Designing a nanobody against a DUF4936 protein

The target is a DUF4936 domain-containing protein from Betaproteobacteria: MAAALYIYYRVQDNILLIRQQAETLLAEIEKTIGIKGRLLQRRDDAQTWMEVYETVADTAALQQALQGALATRPLLAALARHEEWFVPLA

The starting binder is a nanobody of 118 residues: QVQLQESGGGLVQAGGSLRLSCTTSGFTINDYQNSWFRQAPGEEREFVGRILPGSGITRYADSVKGRFTISRDNAKNTFYLQMNSLKTEDTAVYYCAALRRFEFEYYWGQGTQVTVSS

The predicted pose of the binder on its target:
Amino acid sequence: MAAALYIYYRVQDNILLIRQQAETLLAEIEKTIGIKGRLLQRRDDAQTWMEVYETVADTAALQQALQGALATRPLLAALARHEEWFVPLA
Amino acid sequence: QVQLQESGGGLVQAGGSLRLSCTTSGFTINDYQNSWFRQAPGEEREFVGRILPGSGITRYADSVKGRFTISRDNAKNTFYLQMNSLKTEDTAVYYCAALRRFEFEYYWGQGTQVTVSS
């Protein structure tokens, strides 16, 4: 059963640099484990962003890839990142 | 009310170890993210690592990965930072922070000084 990971946070400062770190992180995750993530903005609050990783078969592999990619992206790693895992409703 | 208090700081020689504690009250720690930050003299506060609520998954900055370990004890409402193989560049005030689900502002401790001598 595939899972999905939703990661949300607010970006108030260093918007261009943080966007670059988020976009290159998504690219690194796709290169490392083949999962194409998306970066979304909350409709009614432009400062709230969400990273979305869907159809995740190997959750441990994604977690390891995220750790590696975040470790070298200090502005992104320092944000108040909320990580929430979901599975299909049974 | 949410309160956090760090303890366990002090002076230690390079290569040594130290364990910091963050004792919390006013919330169930498994429902909050616990993060550690540090601030060296003349520098901005920097992210050290965090432990995620529920899952217990940990994240670390590259500068401390492999040397520092974050853990929690839900029964004691306490998070820990185990610091091994300390370097002089680890000298800083270390802050514990907690983040409630769906909020975007940390609750901060007051900080504890860690000094690593050569």

The site spans the target's strands (Tyr8 to Arg10 and His82 to Glu84), a helical surface between Gln63 and Ala78, and the loop from Leu79 to Arg81. The nanobody meets it with framework residues and its three binding loops, CDR1 to CDR3. Numbering runs sequentially along each chain and follows no antibody scheme. Every structure and outcome here is predicted, and none is measured. Each variant is built on the best design so far, called the baseline, and compared with it.

1. What does R101Y do in CDR3? Prediction: it ranks lower. The binder's Arg101 forms a salt bridge with the target's Glu84, whereas the neutral tyrosine only rests against it. The binder's Phe104 also loses contact with target His82. The missing charge pair is a likely cause.

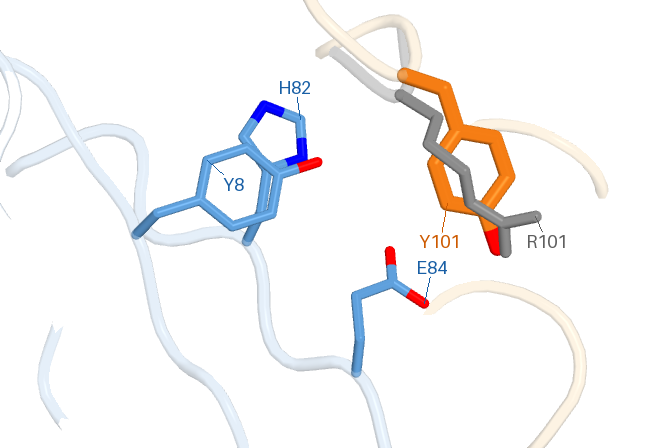
R101Y beside target Tyr8, His82 and Glu84, with the old side chain in gray, the new one in orange and target residues in blue. Throughout, dashed lines are the polar contacts of just the one model drawn; the text goes by what most predictions agree on, which may be fewer bonds.

2. How do the CDR2 substitutions R50W and R59F fare? Prediction: a large loss. In the baseline, Arg50 hydrogen-bonds to the target backbone at Ala77 and Leu79, while Arg59 bonds to target Gln63 and pairs with Glu83. Aromatic rings cannot reproduce that polar network, and the variant finds no reliable binding position.

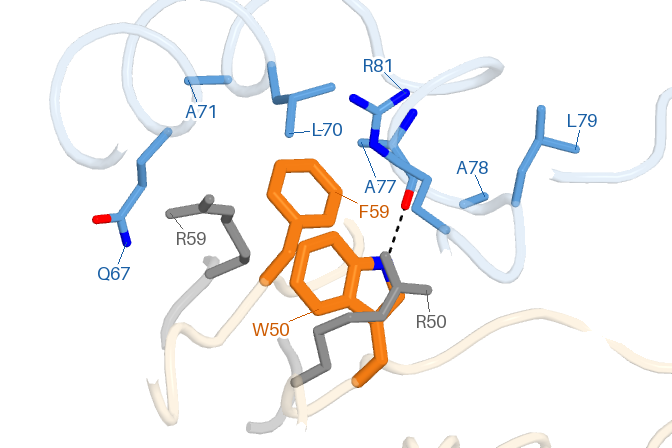
R50W and R59F near target Gln67, Leu70, Ala77 and Leu79.

3. What if R50W is paired with L99Y in CDR3? Prediction: the variant comes out far behind. The binder's Leu99 normally lies against target Ala80 and His82. Tyrosine adds bulk there while tryptophan removes the arginine that bonds to the target backbone. Either could be responsible, and the modelled complex is too uncertain to reveal new contacts.

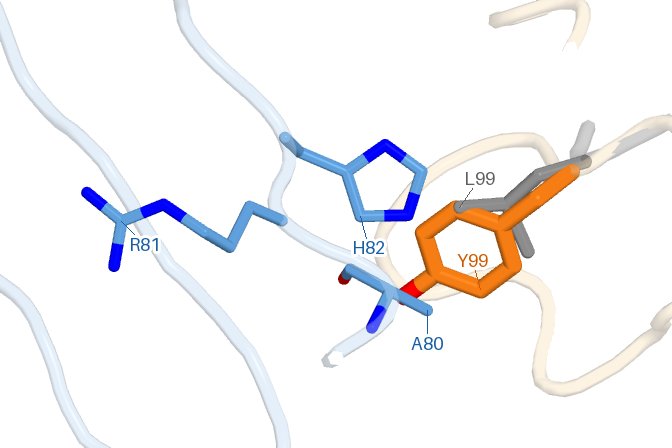
L99Y near target Ala80, Arg81 and His82, with the variant overlaid on the earlier pose.

4. What follows from R101G and F104Y, both in CDR3? Prediction: the pair ranks worse. Gly101 makes a backbone hydrogen bond to target His82 but gives up the salt bridge to Glu84. Tyr104 keeps the phenylalanine's contacts with target Tyr8, Tyr9 and Arg10, though not with His82. The result again fits a useful charge at position 101, without isolating it.

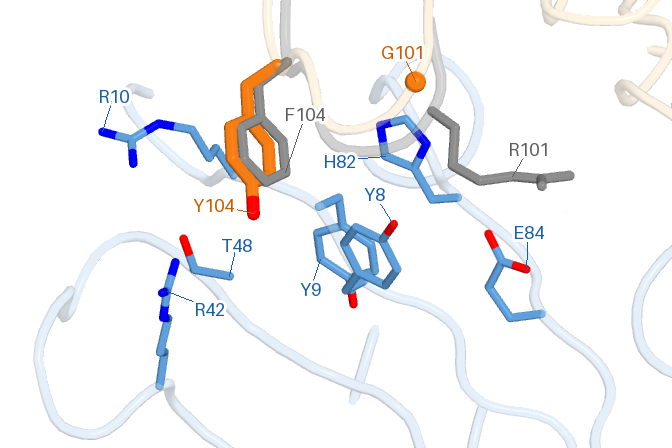
R101G and F104Y among target Tyr8, Tyr9, Arg10, His82 and Glu84.

5. Does E103S in CDR3 change the ranking? Prediction: it is tolerated, ranking about level, and the baseline stays. Glutamate and serine make the same hydrogen bond to target His82 through their backbone, which probably explains why the exchange matters so little.

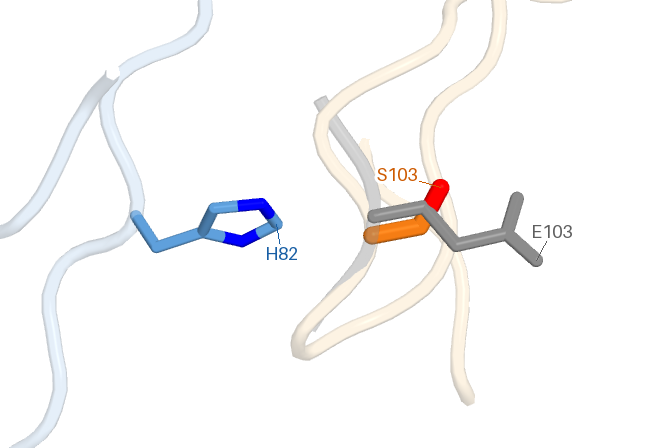
E103S next to target His82.

6. What about G56D in CDR2 with F102G in CDR3? Prediction: this variant ranks higher and becomes the baseline. Phe102 leans its ring on target Tyr8, whereas Gly102 reaches that residue with a backbone hydrogen bond. Glycine's flexibility may let the loop settle more comfortably. Binder position 56 has no stable target contact before or after, but its contribution cannot be excluded.

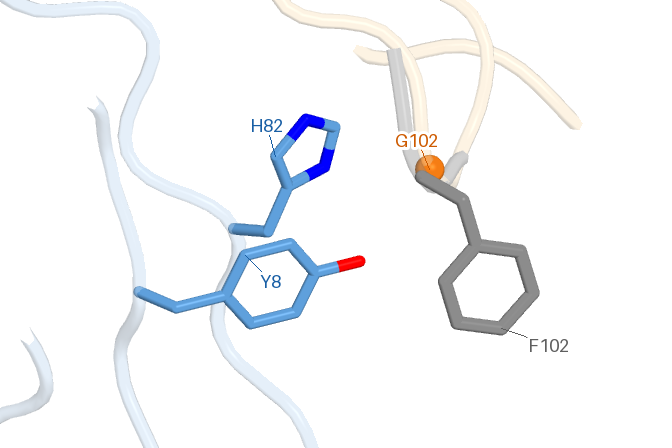
F102G beside target Tyr8 and His82.

7. How do I29V in CDR1 and G54R in CDR2 compare? Prediction: a gain, and both are carried forward. Neither position holds a steady contact with the target, before or after. Elsewhere, the binder's Tyr106 acquires a hydrogen bond to the backbone of target Ala78. An indirect effect on loop shape is possible, but local contacts do not explain the result.

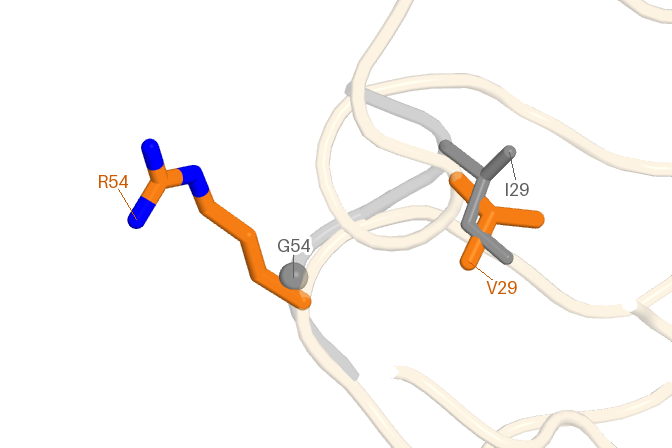
I29V and G54R, with no target residue near enough to be drawn.

8. What happens with R59T in CDR2 and Y106L in CDR3? Prediction: they rank far lower. Thr59 touches target Leu70 but loses arginine's links to Gln63 and Glu83. Leu106 has no lasting contact, where tyrosine bonds to the target backbone at Ala78 and Leu79 and rests on Ala80. The binder's Arg50 also ends up near the like-charged target Arg81. Both shorter side chains seem to lack the reach these contacts need.

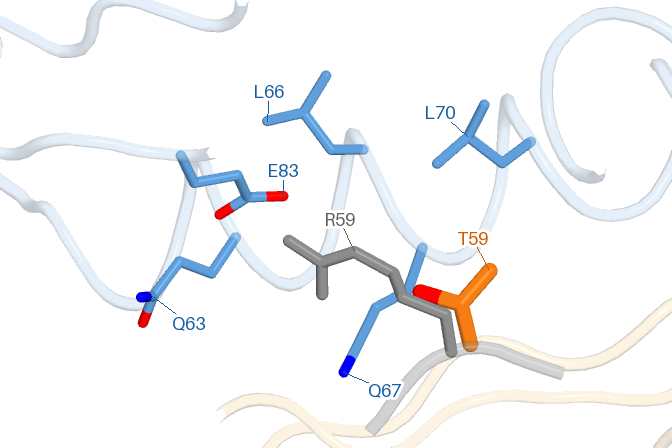
R59T among target Gln63, Leu66, Gln67, Leu70 and Glu83.

9. What is the effect of exchanging isomers, with I57L in CDR2 and L99I in CDR3? Prediction: the variant comes out behind. Leu57 still meets target Gln63, and Ile99 still meets target Ala80 and His82. The binder's Arg101 adds packing against target Glu84, while Tyr106 loses its bond to target Leu79. Altered branching may disturb the fit, though the contacts give no clear cause.

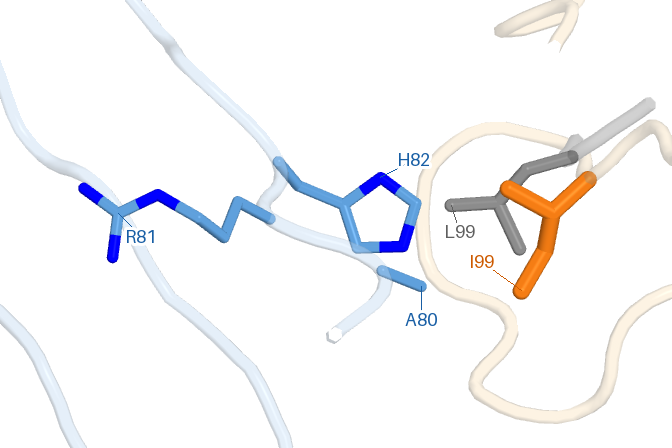
L99I against target Ala80, Arg81 and His82.

10. How does CDR3 respond to L99R with Y106F? Prediction: the combination is very damaging. Arginine puts a long, charged side chain where leucine fits against target Ala80 and His82, and phenylalanine removes a hydroxyl beside the target's loop. No dependable arrangement emerges, and this variant alone cannot divide the blame.

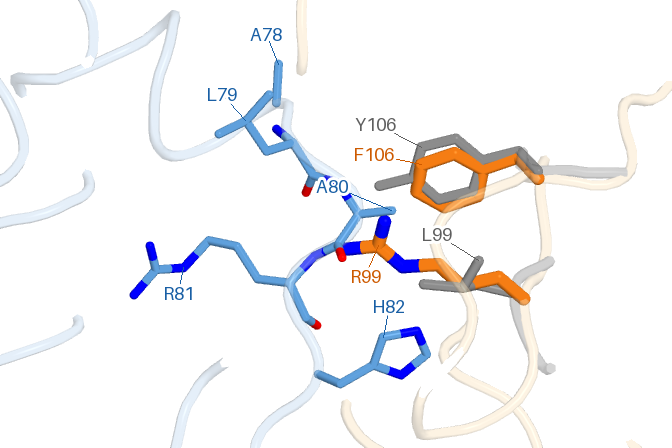
L99R and Y106F along target Ala78 to His82, with the variant placed on the earlier pose.

11. Where do R50W and I57H leave the design? Prediction: it ranks far worse. These CDR2 substitutions replace the arginine bonded to target Ala77 and Leu79 and the isoleucine lying on target Gln63. The nanobody's placement becomes uncertain, as in every variant with Trp50, which casts suspicion on that shared substitution.

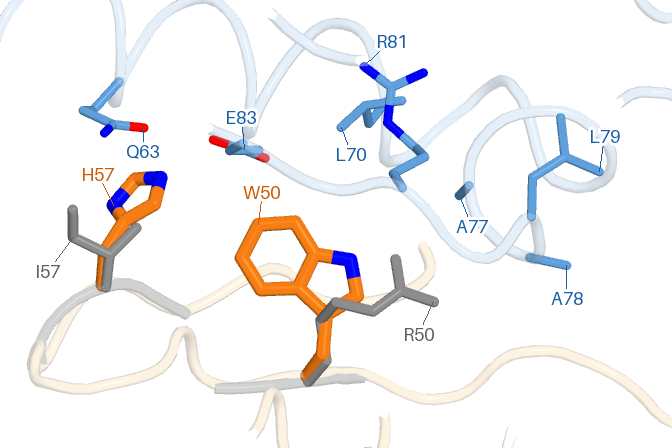
R50W and I57H near target Gln63, Ala77 and Leu79, with the variant superimposed on the earlier pose.

12. What does L99R do alone? Prediction: a large loss. Leucine's packing against target Ala80 and His82 gives way to a complex with no trustworthy geometry. This substitution is enough to do the damage without Y106F, probably because the spot accommodates neither arginine's length nor its charge.

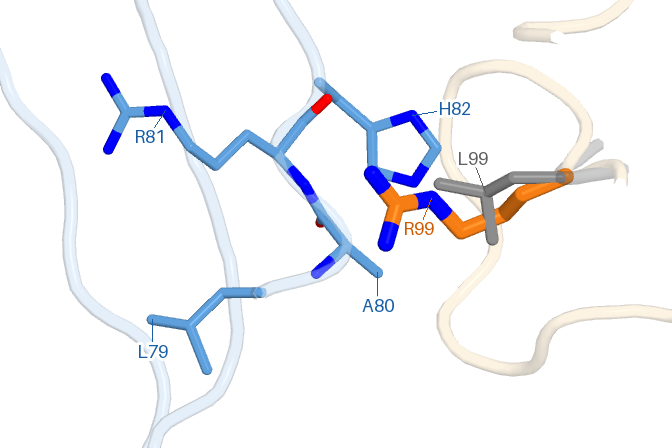
L99R beside target Leu79 to His82, with the variant overlaid on the earlier pose.

13. How do R101K and G102I fare in CDR3? Prediction: they come out far behind. Lys101 preserves the salt bridge to target Glu84, and Ile102 only grazes target Tyr8 and His82, as Gly102 does in the current baseline. The contacts do not account for the drop. A branched residue may restrict a loop shape that glycine allows, or lysine may be an imperfect stand-in for arginine.

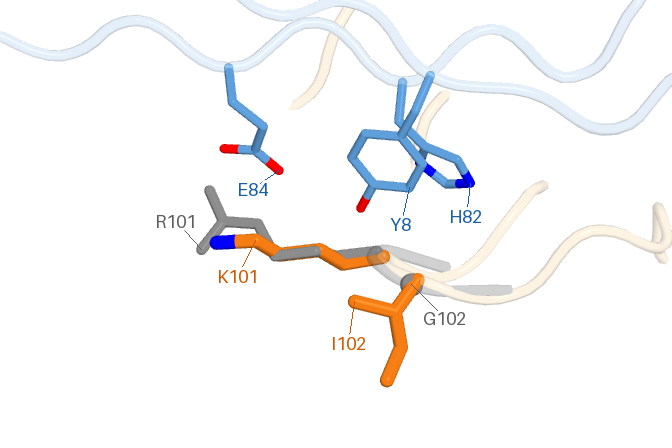
R101K and G102I with target Tyr8, His82 and Glu84.

14. What comes of R50L in CDR2? Prediction: it ranks far lower. Leucine's side chain cannot hydrogen-bond to the target backbone at Ala77 and Leu79, and merely brushes Glu83. The interface shifts as well: framework Phe37 leaves target Ala78, and framework Phe47 moves from target Ala77 and Ala78 to Gln67. New hydrogen bonds from binder Gln33 and Thr58 do not compensate, suggesting that Arg50 holds the nanobody in register.

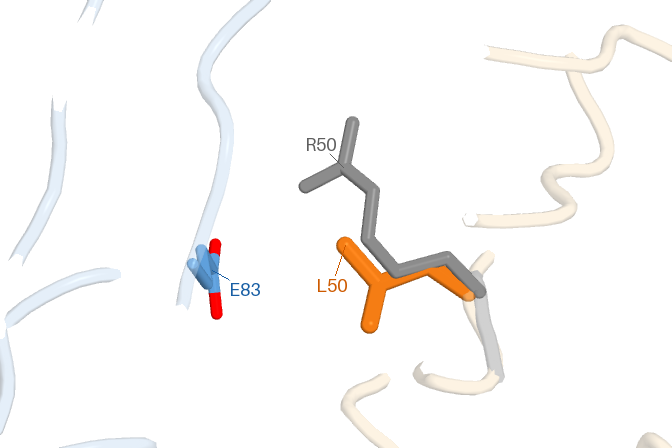
R50L near target Glu83, with the old binder laid over the new pose.

15. What if CDR3 takes L99Q and G102D? Prediction: the pair is strongly damaging. Glutamine brings a polar amide to leucine's place against target Ala80 and His82, while aspartate adds charge and reduces flexibility near target Tyr8. Either could upset the loop, and the new contacts cannot be modelled with confidence.

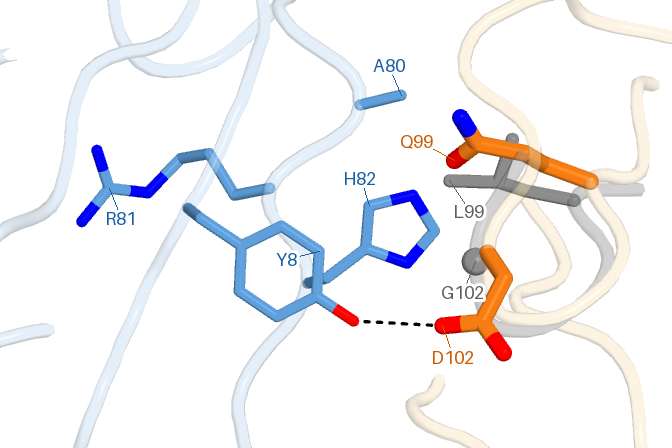
L99Q and G102D near target Tyr8, Ala80, Arg81 and His82.

16. How does L52R in CDR2 combine with L99S in CDR3? Prediction: the variant ranks far worse. Leu52 rests against target Glu83, so an arginine there could in principle form a salt bridge, but no convincing complex appears. Serine is probably too small and polar to replace Leu99 against target Ala80 and His82, although Arg52 may share responsibility.

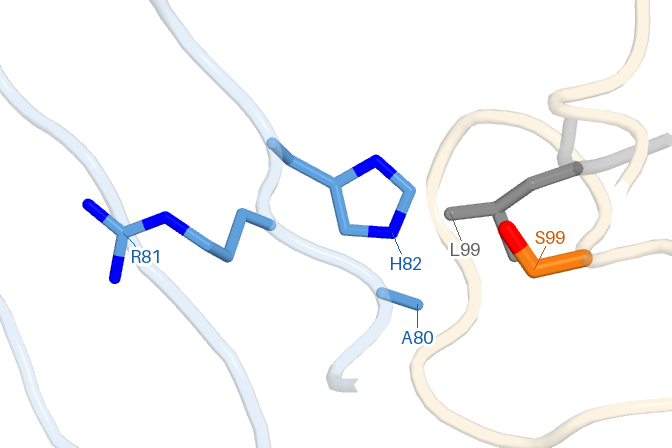
L99S facing target Ala80, Arg81 and His82.

17. What do the CDR3 substitutions R101Q and F104Q bring? Prediction: a steep loss. Gln101 trades the salt bridge with target Glu84 for a hydrogen bond. Gln104 touches and bonds to target Arg10 but loses the ring's contacts with Tyr8, Tyr9 and His82. The new hydrogen bonds apparently cannot replace a charge pair and broad aromatic packing together.

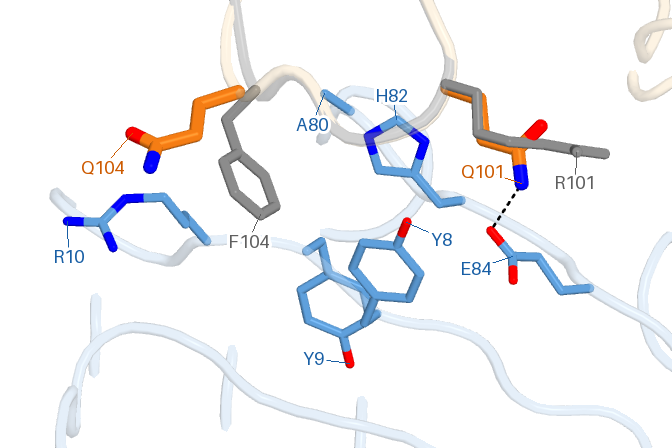
R101Q and F104Q among target Tyr8, Tyr9, Arg10, His82 and Glu84.

18. What does Y106F do by itself? Prediction: it comes out ahead and becomes the baseline. Without the hydroxyl, this CDR3 residue gives up its hydrogen bonds to the target backbone at Ala78 and Leu79, and its ring lies against Leu79 and Ala80. Nonpolar contact may suit this patch better, since a hydroxyl must shed water before it can bond. The earlier pairing with L99R conceals this gain.

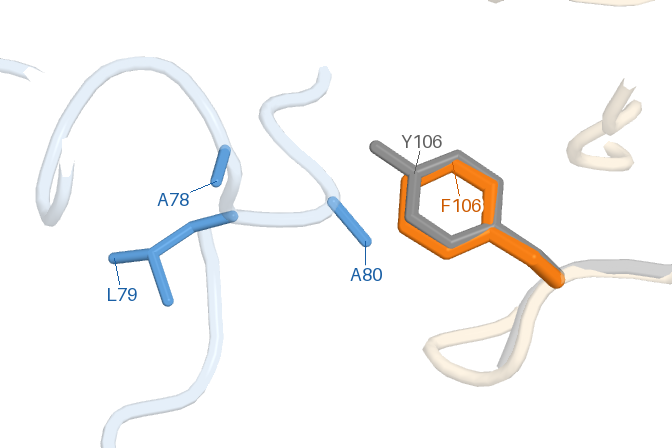
Y106F beside target Ala78, Leu79 and Ala80.

The best design overall carries I29V, G54R, G56D, F102G and Y106F. It ranks far higher than the starting nanobody, and its interface is predicted with confidence. Its sequence is: QVQLQESGGGLVQAGGSLRLSCTTSGFTVNDYQNSWFRQAPGEEREFVGRILPRSDITRYADSVKGRFTISRDNAKNTFYLQMNSLKTEDTAVYYCAALRRGEFEFYWGQGTQVTVSS

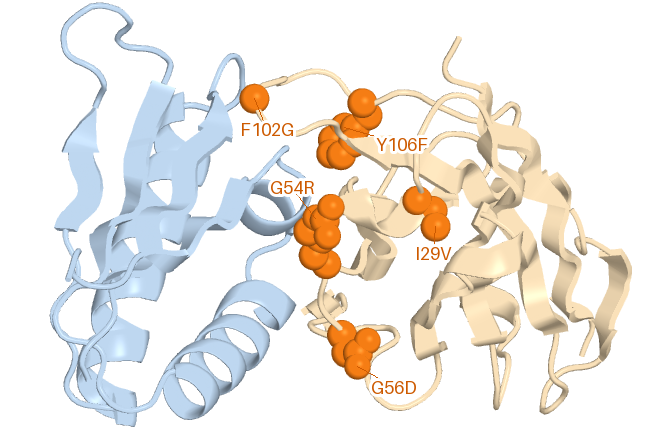
The final complex, with the target in pale blue, the binder in pale orange and side chains that differ from the start as orange spheres.

What does this target want from a binder? Around its Ala77 to His82 stretch, the predictions favor arginine at binder position 50 to bond with the backbone, leucine at 99 against Ala80 and His82, and phenylalanine at 106 over Leu79 and Ala80. On the strands, they favor binder Arg101 opposite target Glu84. Single substitutions support each of these choices. Paired substitutions also point to keeping binder Arg59 opposite target Glu83, and Phe104 across target Tyr8, Tyr9, Arg10 and His82.

The framework supports these contacts, with Phe37 and Phe47 on target Ala78, and Tyr60 and Asp62 bonding through their backbones to the target's helix. In CDR1, Gln33 bonds to the backbone of target Arg81. Binder position 103 works through its backbone and accepts serine. Gly102, Val29, Arg54 and Asp56 belong to the favored design, though their individual contributions are unresolved.

The predictions argue against hydrophobic replacements for the binder's interface arginines and against disturbing Leu99, since every variant that changes it ranks lower, even with isoleucine. They favor keeping those anchors and making changes around them.